# Notebook: redesigning an antibody Fv against a DUF2188 domain-containing protein

Target, a DUF2188 domain-containing protein from Alphaproteobacteria: MATAAIHIVPDDSFDDWIVRGDIGDEFGHYPTREAAERVAEAIAQQRETELVVHLPDGRTTCRSFAKGWLARLFRR

Starting binder, an antibody Fv (VH and VL): VH: EVKLVESGEGLVKPGGSLKLSCAASGFTFSDYRMSWVRQTPEKRLDWVAYINKGGSSTYYADTVKGRFTISRDNARNTLYLQMSSLKSEDTAMYYCTRGQEARYNYFMDVWGTGTTVTVSS VL: DIVMTQSQKFMSTSVGDRVSVTCKASQNILDYLAWYQQKSGQSPKVVIYSASDRYSGVPDRFTGSGSGTDFTLTISNVQSEDLAEYFCHQSFISPLTFGGGTKLEIK

Predicted complex (target, then binder):
Amino acid sequence: MATAAIHIVPDDSFDDWIVRGDIGDEFGHYPTREAAERVAEAIAQQRETELVVHLPDGRTTCRSFAKGWLARLFRR
Amino acid sequence: EVKLVESGEGLVKPGGSLKLSCAASGFTFSDYRMSWVRQTPEKRLDWVAYINKGGSSTYYADTVKGRFTISRDNARNTLYLQMSSLKSEDTAMYYCTRGQEARYNYFMDVWGTGTTVTVSS
Amino acid sequence: DIVMTQSQKFMSTSVGDRVSVTCKASQNILDYLAWYQQKSGQSPKVVIYSASDRYSGVPDRFTGSGSGTDFTLTISNVQSEDLAEYFCHQSFISPLTFGGGTKLEIK
């Protein structure tokens, strides 16, 4: 089943960072947020989708790697 | 000196259970992520299971999920692998491994001596 | 699952030669590649991590190169103690997978 967005989720102890898809399908566990972000960015770029970072305080941030019609226009 | 020593080898029938232990010494065990890796009789290496420093986060290969449980006791410097519903394809040398991270990569920088699990009728 | 392919199962070389062991990933894994050496009767030992970084104590005749999908472990000035099986391993996406191994024979 293909994932629409890529998520980075911290473990409760914050010594592990999990990269997973929308329905919880896991790509891996990583020792730091930075390590998880590097992998998640690569996956999100390849899939042209969003990267959602879940922060320890419950907030989320989102970065889009989707190639939209606006992005194509500005590259001209 | 950094050491990992597995124990719990056995010959079991299909459907049986076995618990492996790994005694760690020479380093601060609770500072390291750990994995079990097995090597089949054909010499293929299969990663089996992963556990984080505190034991709250685990990951299993699909072939063992639901049948194996990785756990750790940081007070006793010991890693465990509880195996149940064993199959003939679980026959292998099982290695306890210490995870290391550098430049984002996970790799296993210390391997135990291995313990043999044989599953046959 | 990411499949790691080592197309040569066996390689023969002589002391003093240069040999290259190749590994191909079924998809881009950036530089998330390690090389392990396993001598007969011993546990594997990491020699290269992050595609190109030598682990502590590994001789500088061992060189890792490549990124993306194509990776190479090169051993220059091969020594008799380099007789071993070599495995590549990806840590990009779980399950963490190994190549099938390349057995290096020293004449």

Binder residues carry the prefix H: or L: for the heavy or light chain, and residues without a prefix belong to the target. Numbering runs sequentially along each chain as shown, not by an antibody scheme. Everything below, structures and outcomes alike, came from model predictions; nothing was measured in a laboratory.

## The site

The target surface had three parts. An acidic loop held D11, S13, D15 and D16. Beside it ran a strand, F27 to Y30, with E26 before it and P31 after it. A helix offered R38 along with the greasy residues A35, V39, A42 and I43.

The heavy chain of the starting design covered the acidic loop. H:R33 formed a salt bridge with D16 and a hydrogen bond to the backbone of D15, while H:Y50, H:N52, H:S56 and H:S57 hydrogen-bonded to residues in or near that loop. H:Y104 lay against E34, A35 and R38. In the light chain, L:D31 formed a salt bridge with R38, L:Y32 touched R38 and V39, and L:F92 and L:I93 sat over the greasy patch. L:S94 paired backbone to backbone with F27.

Each step below was compared with the baseline, meaning the best-ranked design up to that point.

## Step 1: L:Y32F

This replacement, in the first light-chain loop, removed a hydroxyl and kept the ring. The variant ranked better than the starting design and became the new baseline.

L:Y32 had hydrogen-bonded to R38 and rested on R38 and V39. L:F32 gave up the hydrogen bond but kept both neighbors. The likely reason is that a less polar ring suited the greasy side of V39, and that the lost bond mattered little with L:D31 already pairing with R38. H:S56 also picked up a hydrogen bond to S13.

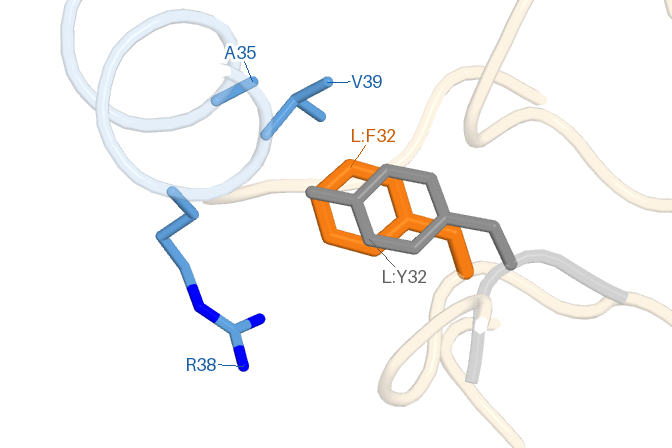
Close-up of L:Y32F near A35, R38 and V39, with the old side chain in gray, the new one in orange and the target's residues in blue. Each close-up shows one of several predicted models, with close polar atoms joined by dashes; the text goes by what most predictions agree on, which may be fewer bonds.

## Step 2: H:R103E

Here a positive side chain in the third heavy-chain loop became a negative one. The variant ranked about level with the baseline, which stayed as it was.

H:R103 had made only slight contact with T32. H:E103 hydrogen-bonded to T32, but through its backbone, so the new side chain did not supply that bond. H:K53 settled against D15, while H:S56 lost its bond to S13. A side chain with so little to do at the interface probably had little influence, even when its charge was reversed.

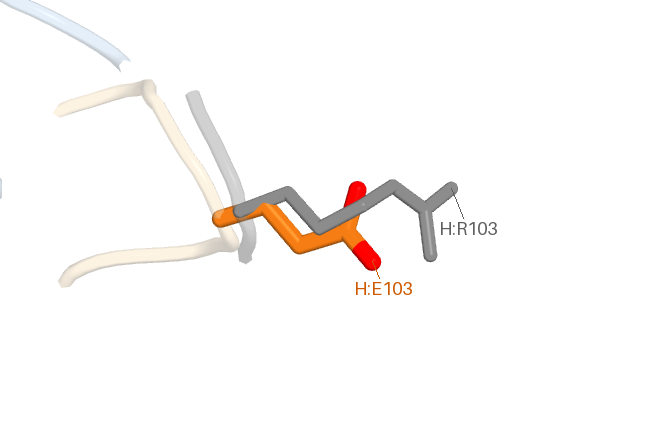
Close-up of H:R103E, where no target residue is close enough to be drawn.

## Step 3: H:R33S

In the first heavy-chain loop, a long, positively charged side chain gave way to a short, neutral one. Computed binding went down by a large margin, and the baseline was kept.

H:R33 had held a salt bridge with D16, hydrogen bonds to the backbones of D15 and P31, and packing against P31. H:S33 held no lasting contact with the target. Neighbors suffered too: H:N52 let go of D15, and L:L30 came away from R38. Serine has no charge to offer an acidic loop, which is the probable cause of the drop.

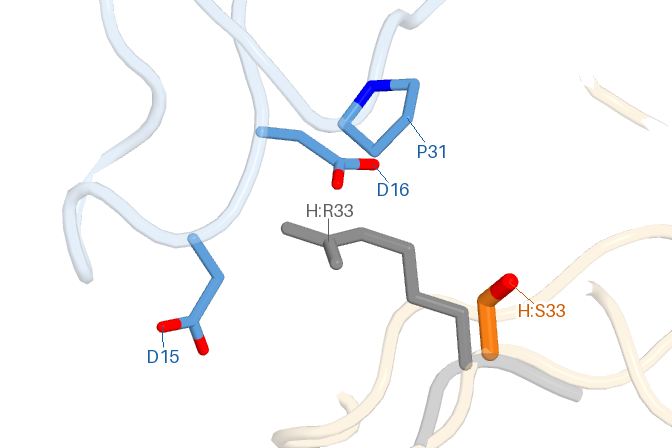
Close-up of H:R33S near D15, D16 and P31.

## Step 4: H:Y104N with L:F32V

Two aromatic side chains were replaced together, one by a small polar residue and the other by a small greasy one. The pair ranked worse than the baseline and was not carried forward.

H:Y104 had lain over E34 and R38; H:N104 instead bonded to T32 and touched T32 and A35. L:F32 had covered R38 and V39, whereas L:V32 only grazed R38. H:N105 gained a hydrogen bond to R38, evidently without making up the difference. Both positions lost an aromatic ring, and that shared loss of surface may explain the result, but the step could not say which one mattered more.

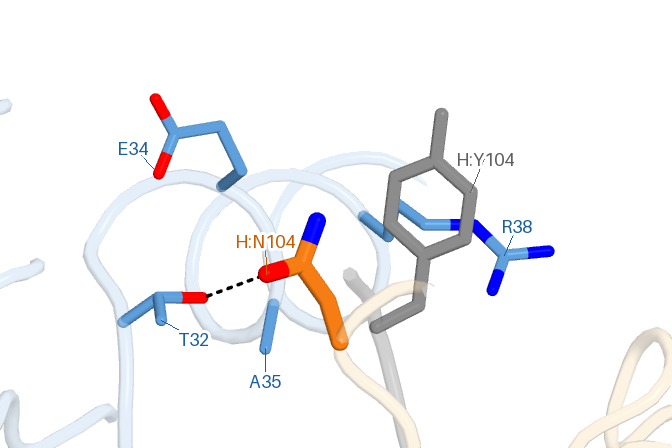
Close-up of H:Y104N near T32, E34, A35 and R38.

## Step 5: L:F92V with L:I93L

Two neighboring greasy residues in the third light-chain loop were exchanged for other greasy residues. The variant was predicted to bind far worse, so the baseline stood.

L:F92 had reached V39 and A42; L:V92 touched only V39, though the backbone hydrogen bond to Y30 survived. L:I93 had spanned F27 and I43, and L:L93 kept only F27. Greasiness was preserved at both positions, so the loss probably came from poorer filling of the patch around A42 and I43. The two contributions were not separated.

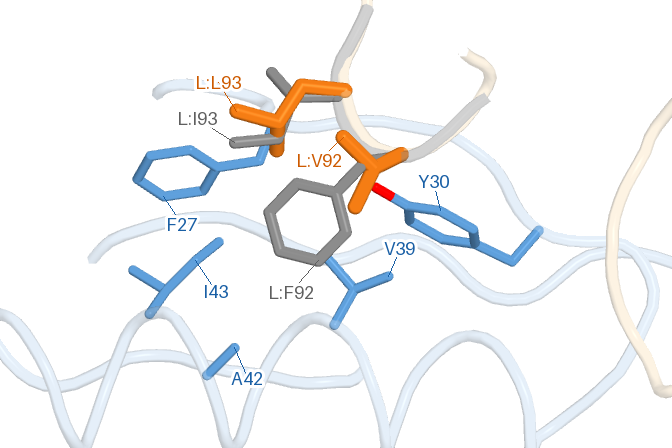
Close-up of L:F92V and L:I93L near F27, Y30, V39, A42 and I43.

## Step 6: H:A102G with H:Y104H

Both replacements fell in the third heavy-chain loop: one removed a methyl group, and the other put a smaller, more polar ring in place of tyrosine. Together they ranked better, and the pair became the new baseline.

Neither H:A102 nor H:G102 had a steady partner on the target. H:Y104 had rested on E34 and R38; H:H104 dropped E34, stayed against R38 and added a hydrogen bond to it. That polar contact is a plausible source of the gain, but glycine may have helped by loosening the loop, and no variant tested either change alone.

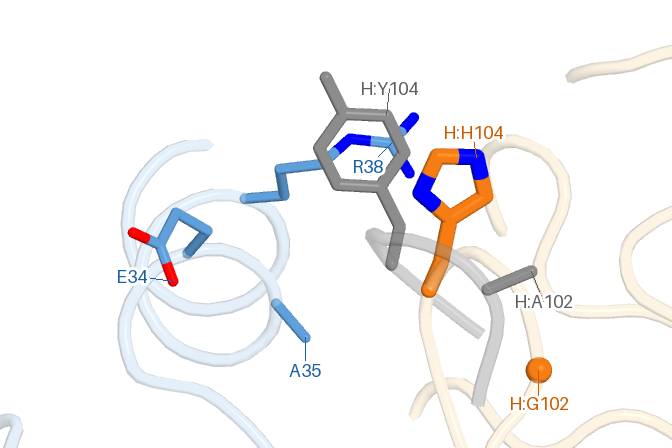
Close-up of H:A102G and H:Y104H near E34, A35 and R38.

## Step 7: H:Y50W with L:I93T

A larger aromatic went into the second heavy-chain loop while a small, partly polar residue went into the third light-chain loop. The result ranked about the same as the baseline, which did not change.

H:Y50 had hydrogen-bonded to the backbone of H29 and leaned on that residue; H:W50 kept only the leaning contact. L:I93 had touched F27 and I43, and L:T93 held on to F27 alone. Meanwhile L:F92 moved onto I43, which may have offset part of the loss. Any opposing effects of the two edits remained hidden.

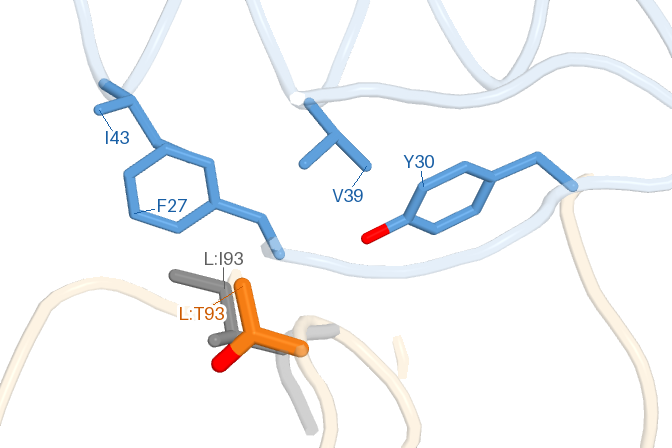
Close-up of L:I93T near F27, Y30, V39 and I43.

## Step 8: H:R33S with L:L30I

The arginine-to-serine replacement was tried again on the newer baseline, this time with a change of greasy side chain in the first light-chain loop. Predicted binding was strongly diminished, and the baseline remained.

H:R33 had been hydrogen-bonding to the backbone of H29, and H:S33 again found no steady partner. L:L30 had sat on R38, while L:I30 turned up against A42. H:N52 lost its bond to D15, and H:H104 exchanged R38 for E34. The earlier large loss from H:R33S alone makes the missing arginine the likelier cause, though the effect of L:L30I stayed unknown.

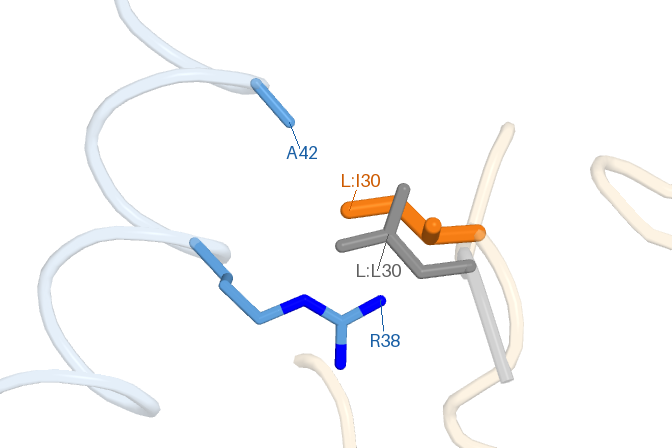
Close-up of L:L30I near R38 and A42.

## Step 9: H:Y50N with L:S94W

One replacement took an aromatic away from the heavy chain, and the other added one to the light chain. The variant ranked about level, and the baseline was retained.

H:N50 still touched H29 but lost the hydrogen bond H:Y50 had made to its backbone. L:S94 had contributed only its backbone pairing with F27. L:W94 kept that pairing, spread over G28, H29 and Y30, and bonded to the backbone of H29. H:Y59 came off E26. Gains on the light chain may have been cancelled by losses on the heavy chain, but this pair could not prove it.

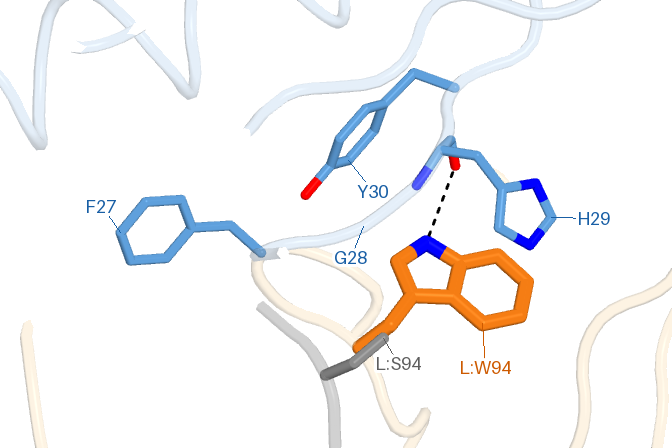
Close-up of L:S94W near F27, G28, H29 and Y30.

## Step 10: L:F32A with L:S94K

The ring at L:32 was cut back to a methyl group, and a long positive side chain was placed at L:94. The pair ranked far worse and was dropped.

L:F32 had covered Y30 and V39, and L:A32 held nothing steadily. L:K94 kept the backbone pairing with F27 and reached E26, a sensible match of opposite charges. New contacts also appeared from H:N52, H:K53 and H:Y106. None of this rescued the ranking, so the missing ring was probably costly, although a penalty from the lysine could not be excluded.

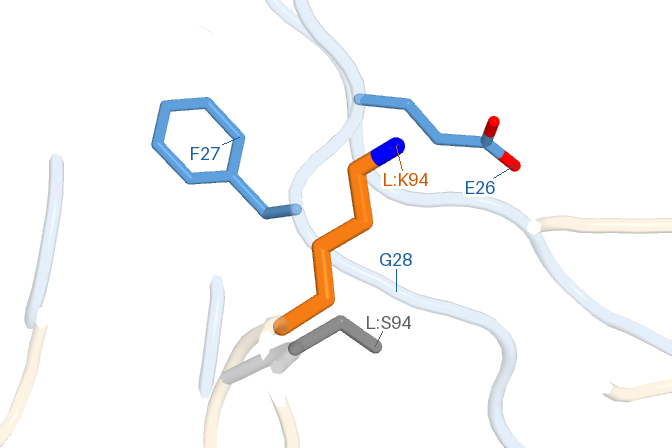
Close-up of L:S94K near E26, F27 and G28.

## Step 11: H:N52H with L:D31Q

A small polar residue facing the acidic loop became a histidine, and the light chain's acid opposite R38 became its neutral amide. The variant ranked far worse, and the baseline held.

H:N52 had hydrogen-bonded to D11 and D15, and L:D31 had formed the salt bridge with R38. For the variant, the model could not settle on a trustworthy arrangement of the two partners, so there were no new contacts to interpret. Glutamine carries no charge, so the salt bridge could not have survived; that may account for part of the loss.

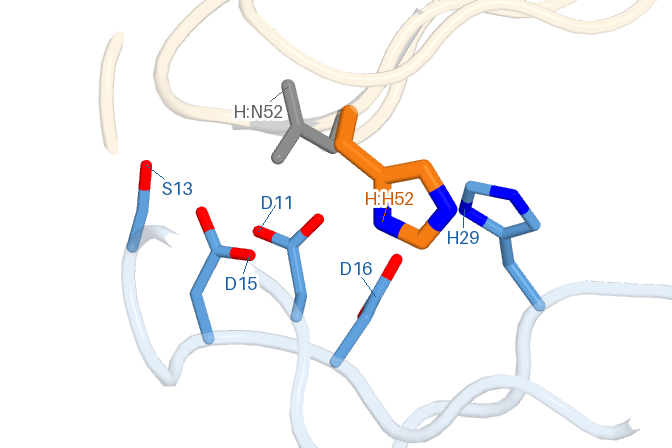
Close-up of H:N52H, with the variant laid onto the earlier design's pose, near D11, S13, D15, D16 and H29.

## Step 12: L:I93K with L:S94L

A charged side chain replaced a greasy one, and next to it a greasy side chain replaced a small polar one. Computed binding went down sharply, leaving the baseline in place.

L:I93 had bridged F27 and I43; L:K93 stayed near F27 only. L:L94 preserved the backbone pairing and gained contact with F27, G28 and H29, while H:R33 and H:K53 added contacts at D16 and D15. More contacts did not mean a better rank. A positive charge beside a greasy patch is the probable fault, but the leucine was never tested apart from it.

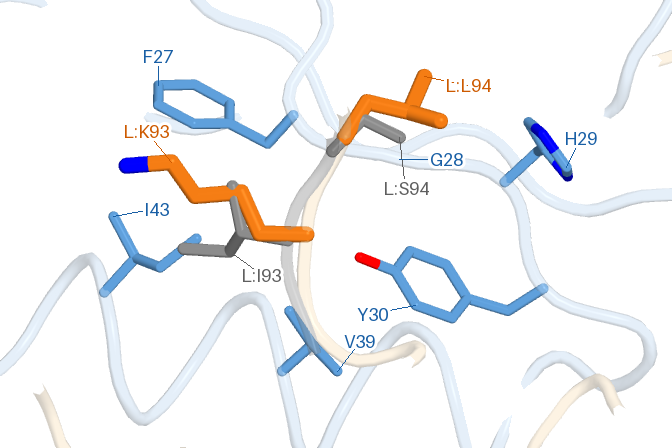
Close-up of L:I93K and L:S94L near F27, G28, H29, Y30, V39 and I43.

## Step 13: L:D31T

This single replacement exchanged an acid for a small neutral residue in the first light-chain loop. The variant ranked far worse, and the baseline went forward unchanged.

L:D31 had formed the salt bridge with R38, and L:T31 had no lasting contact with the target. With no other edit present, the drop belonged to this position. Losing the negative charge opposite R38 is the most direct explanation.

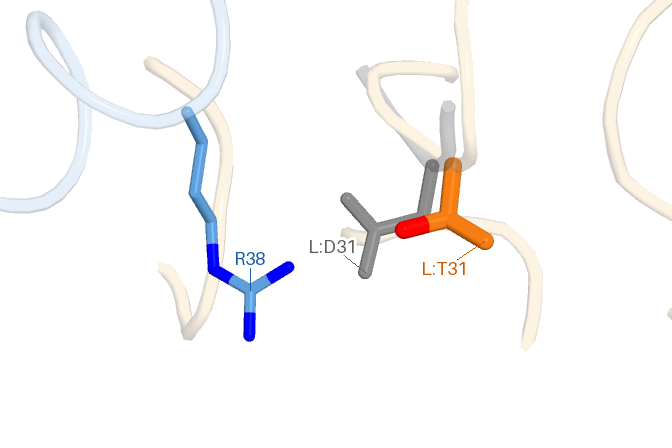
Close-up of L:D31T near R38.

## Step 14: H:N105L with L:I93A

A polar residue in the third heavy-chain loop became greasy, and a greasy one in the third light-chain loop became much smaller. This pair ranked lower than the baseline and was set aside.

H:N105 had rested on Y30, while H:L105 only brushed R38. L:I93 had filled space between F27 and I43, and L:A93 made faint contact with F27 and Y30. H:H104 also left R38 for T32, losing its hydrogen bond. Alanine was probably too small to cover the patch, but the heavy-chain changes could have contributed just as well.

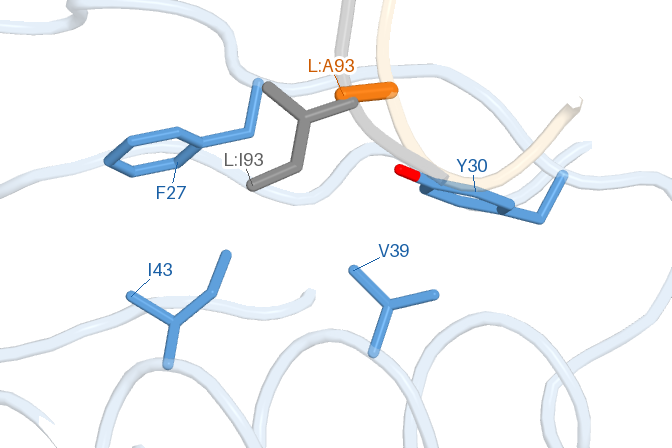
Close-up of L:I93A near F27, Y30, V39 and I43.

## Step 15: H:E101G with H:H104V

Two side chains of the third heavy-chain loop were exchanged, an acid for no side chain at all and a polar ring for a small greasy group. The variant was predicted to bind worse, and the baseline stayed.

H:E101 had packed against P31, and H:G101 left only glancing contact with P31 and T32. H:H104 had bonded to R38 and lain against it; H:V104 kept neither contact. Valine's side chain cannot form a hydrogen bond, which fits the loss at R38, but the share due to H:E101G was not resolved.

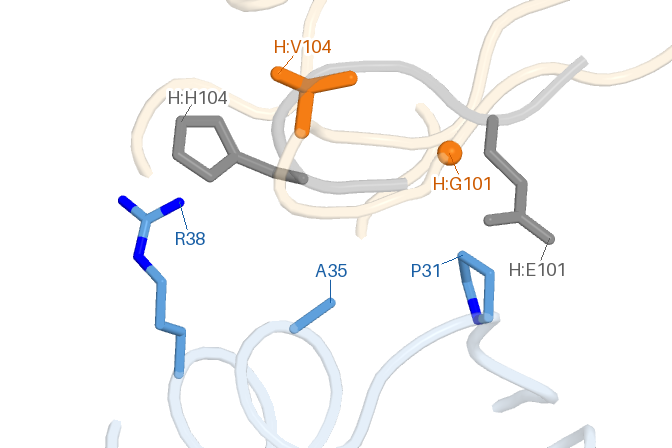
Close-up of H:E101G and H:H104V near P31, A35 and R38.

## Step 16: H:Y50W with L:S94Y

Tryptophan returned at H:50, now paired with a tyrosine in the third light-chain loop. The variant ranked better, and both replacements entered the new baseline.

H:W50 again kept its contact with H29 without the backbone-directed hydrogen bond of H:Y50. The larger change was at L:94. L:Y94 retained the backbone pairing with F27, spread across E26, F27, G28 and H29, and hydrogen-bonded to H29, including its backbone. An aromatic side chain with a polar end plausibly suited this mixed strand, though the tryptophan might also have helped.

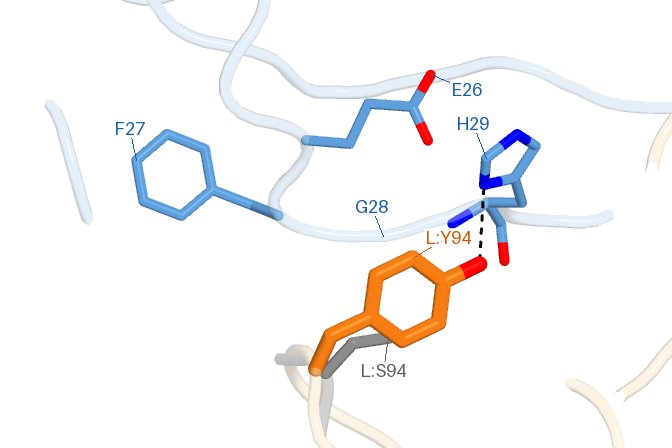
Close-up of L:S94Y near E26, F27, G28 and H29.

## Step 17: H:H104Y with L:Y94S

Both positions went back to their starting residues while the rest of the baseline was kept. The variant ranked worse, and the baseline was not altered.

H:Y104 regained E34 and A35 and still touched R38, but without the hydrogen bond of H:H104. L:S94 fell back to its backbone pairing with F27, giving up the broad contact along the strand. H:N105 left Y30, and H:Y106 left D16. The result agreed with a useful role for H:H104, L:Y94 or both, without dividing the credit.

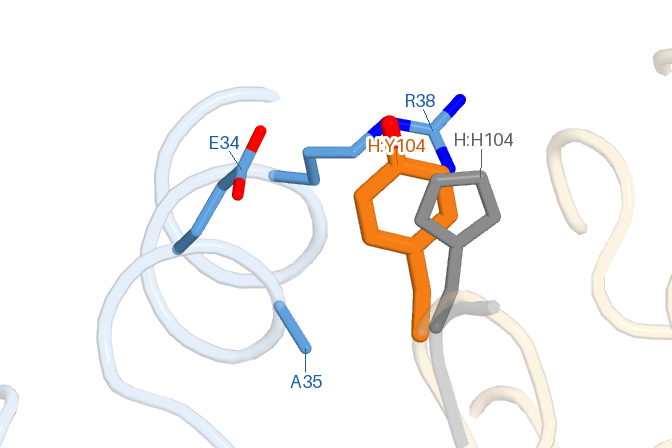
Close-up of H:H104Y near E34, A35 and R38.

## Step 18: H:S57H with L:L30F

Two small or medium side chains were replaced by larger rings, one facing the acidic loop and one near R38. The variant ranked far worse, and the baseline was kept.

H:S57 had hydrogen-bonded to D11. H:H57 touched D11 and D16 and bonded to D16, and L:F30 stayed on R38 as L:L30 had. H:R33 even gained a salt bridge with D15. Yet the binder as a whole shifted on the target, and H:W50, H:E101 and H:N105 lost H29, P31 and Y30 respectively. The added bulk may have forced that shift; the local contacts alone did not explain so large a drop.

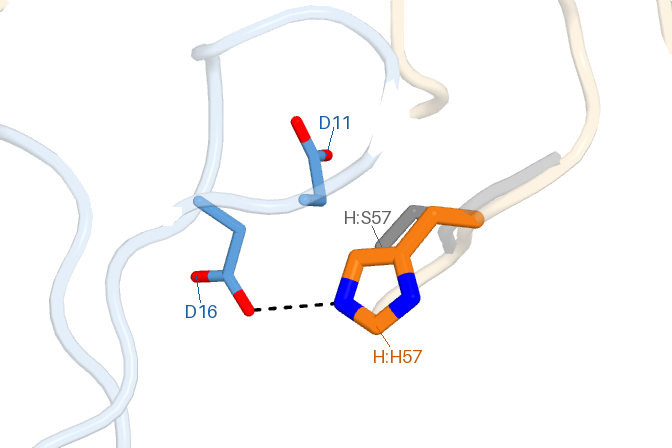
Close-up of H:S57H, with the old binder laid onto the new pose, near D11 and D16.

## The final design

The best design was the one from step 16. It carried H:Y50W, H:A102G, H:Y104H, L:Y32F and L:S94Y, and it ranked far better than the starting design.

Final binder: VH: EVKLVESGEGLVKPGGSLKLSCAASGFTFSDYRMSWVRQTPEKRLDWVAWINKGGSSTYYADTVKGRFTISRDNARNTLYLQMSSLKSEDTAMYYCTRGQEGRHNYFMDVWGTGTTVTVSS VL: DIVMTQSQKFMSTSVGDRVSVTCKASQNILDFLAWYQQKSGQSPKVVIYSASDRYSGVPDRFTGSGSGTDFTLTISNVQSEDLAEYFCHQSFIYPLTFGGGTKLEIK

The model was confident in this interface. H:N52 hydrogen-bonded to D11, S13 and D15, H:S57 to D11, and H:Y106 to D16. L:D31 and H:H104 shared R38, while L:F32, L:F92 and L:I93 covered the greasy surface and L:Y94 lay along the strand.

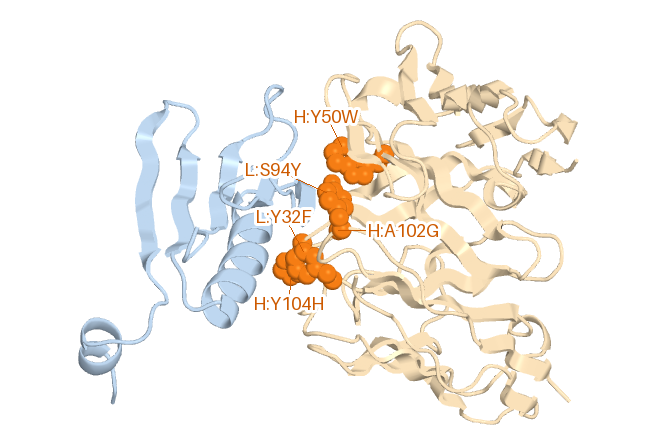
The whole final complex, with the target in pale blue, the binder in pale orange and the side chains that differ from the start as orange spheres.

## What this target wants from a binder

The clearest lessons came from single replacements. The predictions favor a positive side chain at H:33, near the acidic loop, and a negative one at L:31, opposite R38; serine at the first and threonine at the second each cost a great deal. At L:32 they favor phenylalanine over tyrosine. The poor results with valine and alanine there agree that a ring is needed, although both came with other edits.

The remaining lessons are less certain. At L:92 and L:93 the predictions favor keeping phenylalanine and isoleucine over the greasy patch, and a lysine at L:93 looks especially risky. Threonine at L:93 was tolerated in one pair. At L:94 they favor tyrosine, whose ring and polar end both met the strand. At H:104 they favor histidine beside R38, since asparagine, valine and a return to tyrosine all appeared in lower-ranked pairs. H:50 looked more forgiving, with tryptophan kept in the best design.

Facing the acidic loop, the predictions favor leaving the small polar residues H:N52 and H:S57 alone, as the pairs that put histidine there ranked far worse. H:103 seemed nearly indifferent, which makes it a poor place to look for gains. Above all, a longer set of contacts was no guarantee of a better rank: several variants gained contacts and still fell, so new ones are best sought without disturbing the charged pairs and the greasy core.